The target is a DUF424 family protein from the archaeal family Desulfurococcaceae. Its binding site is a mostly hydrophobic face of β-strands, edged by short helices and loops, and the binder is a helical miniprotein of 92 residues.

Target sequence: MGSRVRVYVKRYEVQGEVVVAACDEDVLGLRLVDQEANVVLDIDPRFYKGDLVDIEKAVEVLSNATIGNIAGENIVRIAIDRGLVHPEAVLRVKGVPVAMFTRI

Starting binder: DLEKLKELAKAFIEIMKDFIYEFSQNIESGSSKDSKKKFLKKYIKKLDEYEEELEEFKESSELDEEEEEDYFIFYQALFQFRNIVRYIYYKV

Predicted structure:
């Protein structure tokens, strides 16, 4: 990883809750299928394509979320490191991890 | 209908909070495979029932543009969380 990691981050206020969608730059728009698990992962730009920021800024925005919804190796890894996400609660399709969390 | 959408959003968040708490208890305690499956199946059922209620709300309600966008954003959160729970169940 020699360069800065960039992450799309989009913040929503929905019915009084703060939902933050974030994904690594390189996974935006992917549609991945795991037929054995009957899972379709759709990293839909309508939902995920927000501001493109440094990963540290993305984590800051996610830390204030009521609901966090994240995709990609880099943002998921740092979310695990920061205690937002349990590593066993990560969905992985074709090598792309996805996780969700809520403020406890 | 606007108040109903707010109630559904809060109910979903409570389901997520309960799942995350119980998941940490089951995983960190080293629970058996059978115990994990039972716990996950309980939440799969809860999420399936919740999804039905949410879809019935959408079908029975007239939502303006802003409410439709809120519903879309919220439904994306539900869809992803449901996928995660089902995937964990598949892997146990």
């Amino acid at each position: 990883m020699g360069s800065r990691v960039r992450v799309y981050v989009k913040r929503y206020e929905v019915q009084g809750e703060v939902v933050v969608a974030a994904c690594d730059e390189d996974v935006l728009g992917l549609r991945l299928v795991d037929q054995e698990a009957n899972v379709v992962l759709d990293i839909d730009p309508r939902f995920y394509k927000g501001d493109l920021v440094d990963i540290e800024k993305a984590v800051e925005v996610l830390s204030n979320a009521t609901i966090g919804n994240i995709a990609g190796e880099n943002i998921v890894r740092i979310a695990i490191d920061r205690g937002l996400v349990h590593p066993e609660a990560v969905l992985r399709v074709k090598g792309v991890p996805v996780a969700m969390f809520t403020r406890i | 209908d606007l108040e109903k959408l707010k109630e559904l959003a809060k109910a979903f968040i409570e389901i997520m909070k309960d799942f995350i708490y119980e998941f940490s208890q089951n995983i960190e305690s080293g629970s058996s495979k059978d115990s994990k499956k039972k716990f996950l199946k309980k939440y799969i059922k809860k999420l399936d029932e919740y999804e039905e209620e949410l879809e019935e709300f959408k079908e029975s309600s007239e939502l303006d543009e802003e409410e439709e966008e809120d519903y879309f954003i919220f439904y994306q959160a539900l869809f992803q969380f449901r996928n995660i729970v089902r995937y964990i169940y598949y892997k146990v």

Every structure and verdict on binding here comes from computation, not from experiment. Each variant is made from, and compared with, the best design so far, called the working design. Edits are always to the binder.

## Variant 1: Y90→F

Y90→F is computed to be neutral and is not kept. On helix 3, the binder's Y90 lies against target E36 and A37 and hydrogen-bonds to E36. Phenylalanine gives up that bond but keeps the packing, so the hydroxyl seems dispensable.

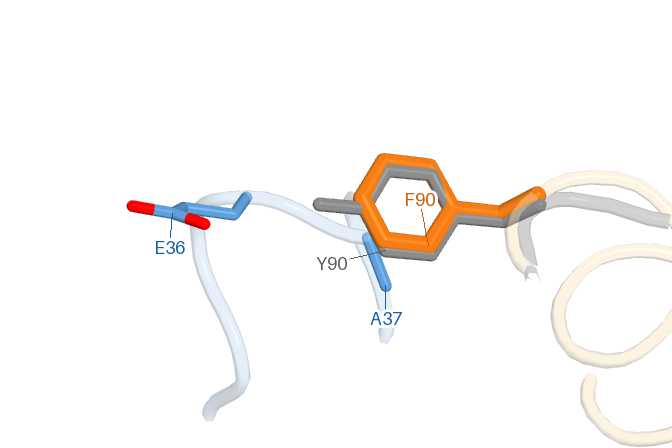
Y90→F beside target E36 and A37, with the old side chain in gray, the new one in orange and target residues in blue. In every panel, a dashed line is a polar contact in that particular model; the description keeps to bonds found in a majority of the models.

## Variant 2: K17→R

With K17→R, the computed result is unchanged, and lysine stays. Either side chain rests on target I104 from helix 1, as might be expected of two long, positively charged residues.

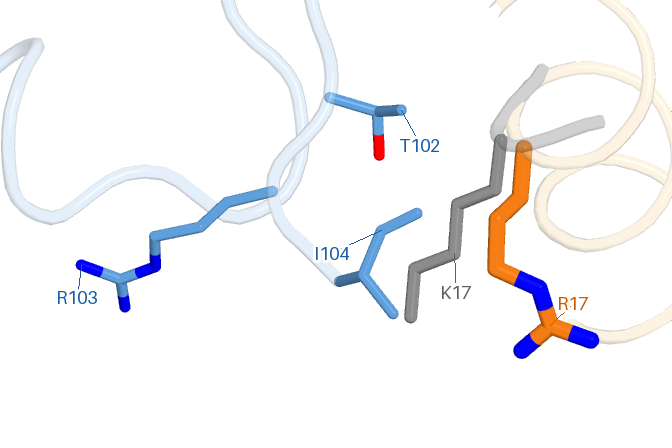
K17→R with target T102, R103 and I104.

## Variant 3: Y87→R

Y87→R is computed to be unfavorable and is dropped. The tyrosine, on helix 3, covers target A37 and L91 and hydrogen-bonds to the backbone of R92. Arginine still meets L91 and forms a salt bridge with target D34, but loses the other contacts. An exposed charge pair probably cannot repay the loss of a well-seated ring and its backbone bond.

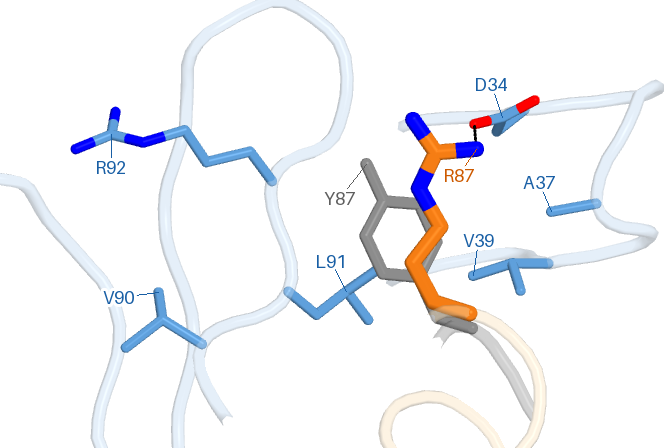
Y87→R among target D34, A37, V39, V90, L91 and R92.

## Variant 4: I20→N

The edit I20→N makes no computed difference and is set aside. Isoleucine on helix 1 leans on target T102 and I104, whereas asparagine only grazes T102. Elsewhere, binder F12 gains target M100 and binder Y87 loses target A37. The packing at position 20 may matter little, or these shifts may mask its loss.

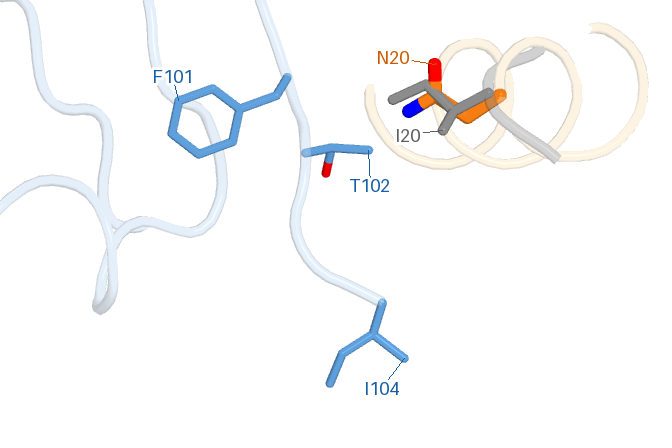
I20→N near target F101, T102 and I104.

## Variant 5: I73→V

I73→V is computed to be favorable and enters the working design. Both residues reach from helix 3 to target Y12, V14 and V19, so the contacts do not explain the gain. Valine, one carbon smaller, may simply fit this hydrophobic patch more easily.

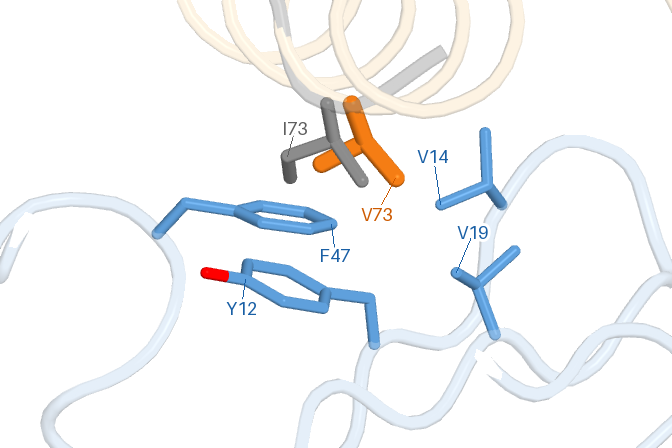
I73→V with target Y12, V14, V19 and F47.

## Variant 6: K6→R

Swapping K6→R is computed to have no real effect, so the working design stands. Arginine lies along target Q15 from helix 1 just as lysine does, and its guanidinium group finds no new partner.

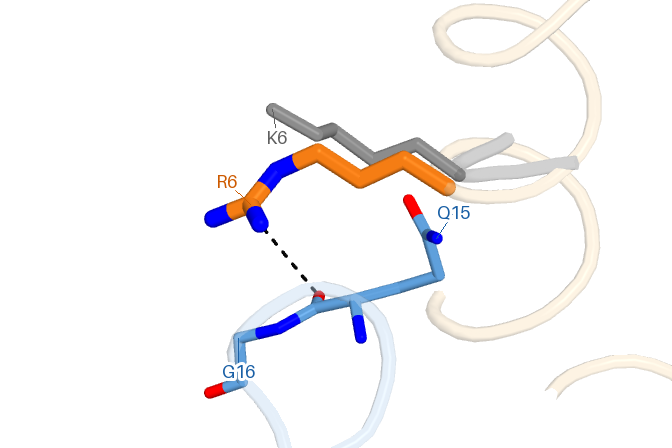
K6→R beside target Q15 and G16.

## Variant 7: Q76→A

The computed effect of Q76→A is unfavorable, and glutamine is retained. Alanine on helix 3 still touches target F47, though it has less surface to offer the ring. Binder Q80 also loses its packing against target N69 and M100, while helix 1 contacts shift around target F101, T102 and I104. The longer side chain may help seat helix 3.

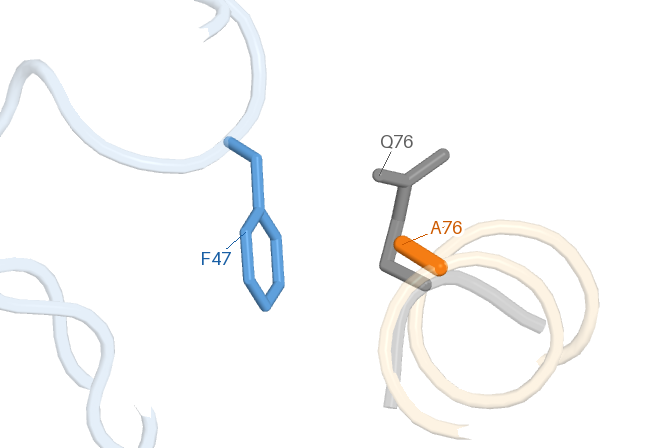
Q76→A next to target F47.

## Variant 8: F23→Q

F23→Q is also computed to be unfavorable, and it is discarded. The phenylalanine on helix 1 spreads across the target loop at H86, E88 and A89, while glutamine merely brushes A89. Other contacts rearrange, with binder F72 leaving target F47 and binder Q80 leaving target M100. A broad ring probably steadies this end of the interface better than a flexible polar chain.

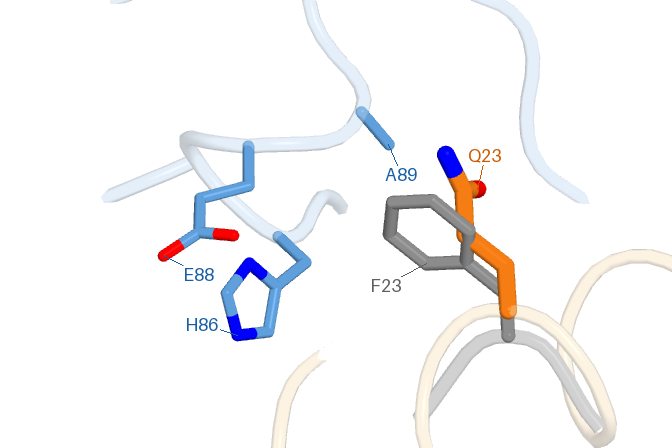
F23→Q at target H86, E88 and A89.

## Variant 9: A77→N

A77→N is computed to be favorable and is carried forward. Alanine on helix 3 hardly reaches target N69 and M100. Asparagine hydrogen-bonds to N69 and settles against M100, which suggests that it fills spare room while giving a polar group on this largely hydrophobic face a partner.

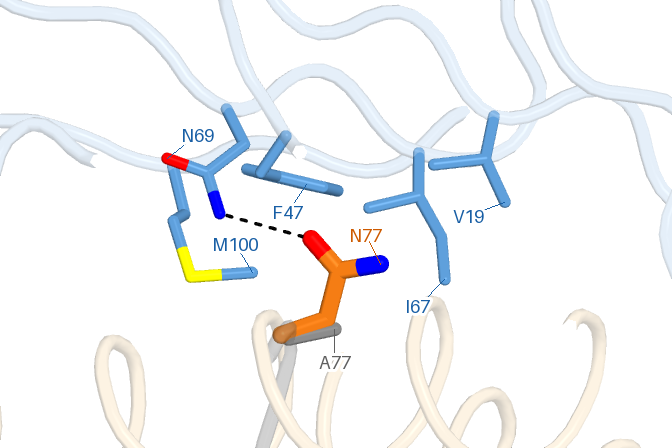
A77→N among target V19, F47, I67, N69 and M100.

## Variant 10: K17→R

Tried on the updated working design, K17→R is again computed to be neutral and is not adopted. This time arginine trades lysine's contact with target I104 for a hydrogen bond to the backbone of target R103. The two arrangements appear to be worth about the same.

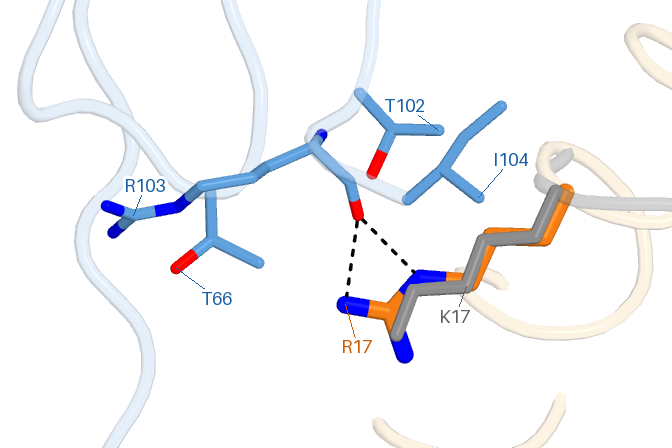
K17→R with target T66, T102, R103 and I104.

## Variant 11: F74→L

F74→L joins the working design, as it is computed to be favorable. Phenylalanine on helix 3 touches target V14 and I67, and leucine keeps only V14. However, binder F12 now reaches target M100, and binder V73 reaches target F47. Removing bulk may let the neighboring side chains settle closer.

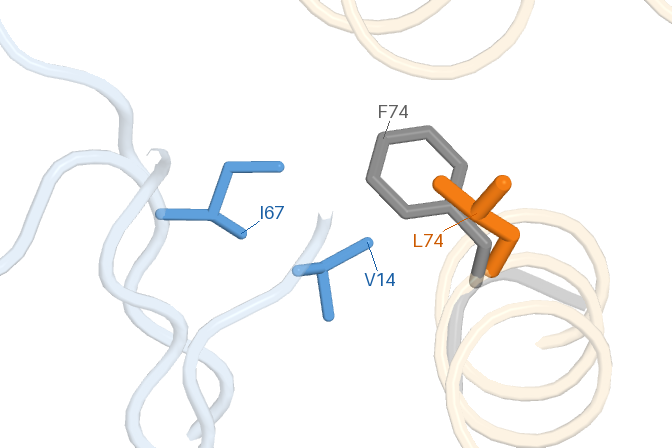
F74→L beside target V14 and I67.

## Variant 12: S24→G

For S24→G the computed outcome is neutral, and serine remains. Neither residue makes lasting contact with the target from this spot on helix 1. Glycine tends to destabilize helices, but no penalty shows here.

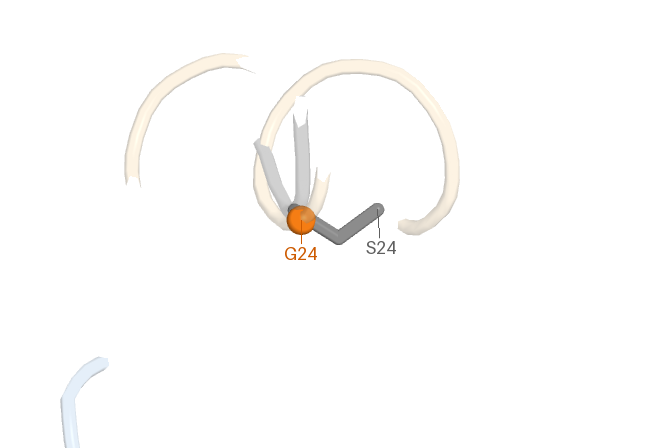
S24→G, with no target residue close enough to draw.

## Variant 13: D34→E

D34→E is computed to change nothing of note and is left out. This binder position lies on helix 2, where neither acid engages the target, so the extra length has nothing to act on.

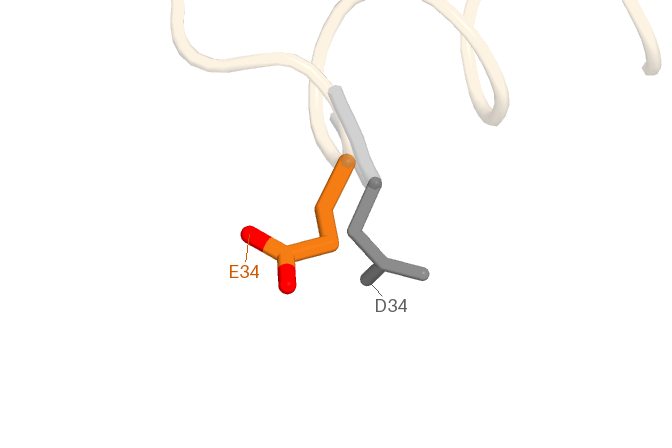
Binder D34→E, with no target residue within drawing range.

## Variant 14: E69→K

The charge reversal E69→K is computed to be neutral and goes no further. Binder E69, on helix 3, forms a salt bridge with target R46 in the starting design, but by now rests on target Y12 instead. Lysine has no consistent target contact, while binder F79 picks up target V40. The glutamate seems to contribute little at this stage.

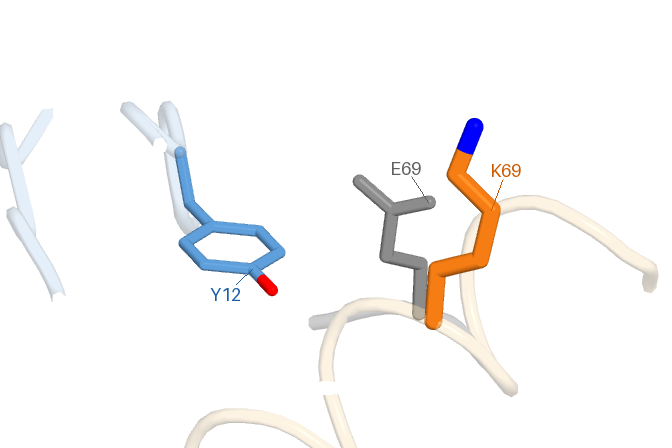
E69→K near target Y12.

## Variant 15: L2→N and Q80→T

Together, L2→N and Q80→T are computed to be favorable, and both are kept. Binder position 2, in a loop, only skims target Q15 before and after. On helix 3, Q80 hydrogen-bonds to target Y48 and lies against V98 and M100. Threonine instead hydrogen-bonds to target N69 and nestles among L41, N69 and M100. Binder F79 also gains target V40, and binder Y87 adds packing against target R92. The contacts change more around position 80, but neither edit is tested alone, so the credit cannot be divided.

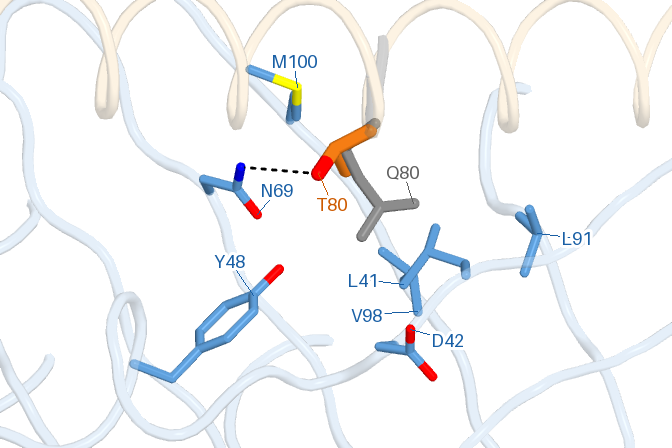
Q80→T among target L41, D42, Y48, N69, L91, V98 and M100.

## Variant 16: K6→Y

K6→Y is computed to be neither favorable nor unfavorable, so lysine stays. Tyrosine lies against target Q15, as lysine and arginine do. This contact seems indifferent to which of these large side chains supplies it.

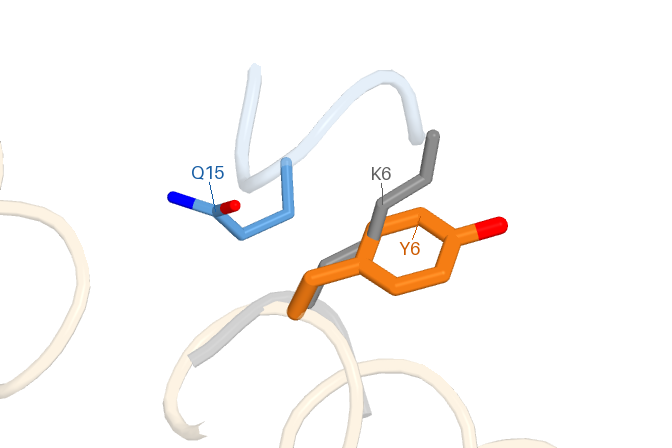
K6→Y beside target Q15.

## The final design

The best design overall is variant 15, carrying L2→N, I73→V, F74→L, A77→N and Q80→T. It is computed to be far more favorable than the start, and its interface is predicted with confidence.

Final binder: DNEKLKELAKAFIEIMKDFIYEFSQNIESGSSKDSKKKFLKKYIKKLDEYEEELEEFKESSELDEEEEEDYFVLYQNLFTFRNIVRYIYYKV

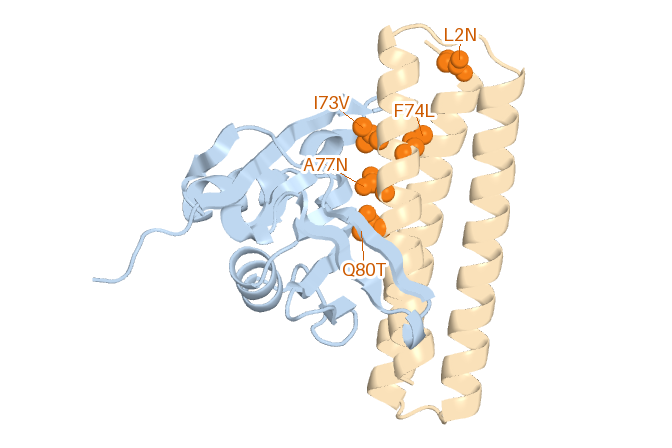
The whole final complex, with the target in pale blue, the binder in pale orange and side chains that differ from the start as orange spheres.

## What this target wants

The predictions favor a binder that lays helix 3 across the target's strands, with helix 1 alongside. Modest hydrophobic side chains, valine at binder position 73 and leucine at 74, suit the patch around target V14 better than their bulkier predecessors. Target N69 is well served by compact hydrogen-bonding partners that also touch M100: binder N77 and, though tested only in a paired edit, T80. Binder F12, I13, M16, F81 and I84 supply hydrophobic cover around target I67, L91 and M100, but are never varied.

Toward the edges, the predictions favor keeping binder F23 on the target's H86–A89 loop, binder Y87 on target L91 and the R92 backbone, and binder Q76 against target F47. They argue against trading those rings for flexible polar or charged chains, even to gain a salt bridge, and against trimming position 76 to alanine. Binder positions 6, 17, 20, 24, 34, 69 and 90 tolerate the substitutions tried, but none of those brings a predicted gain in binding.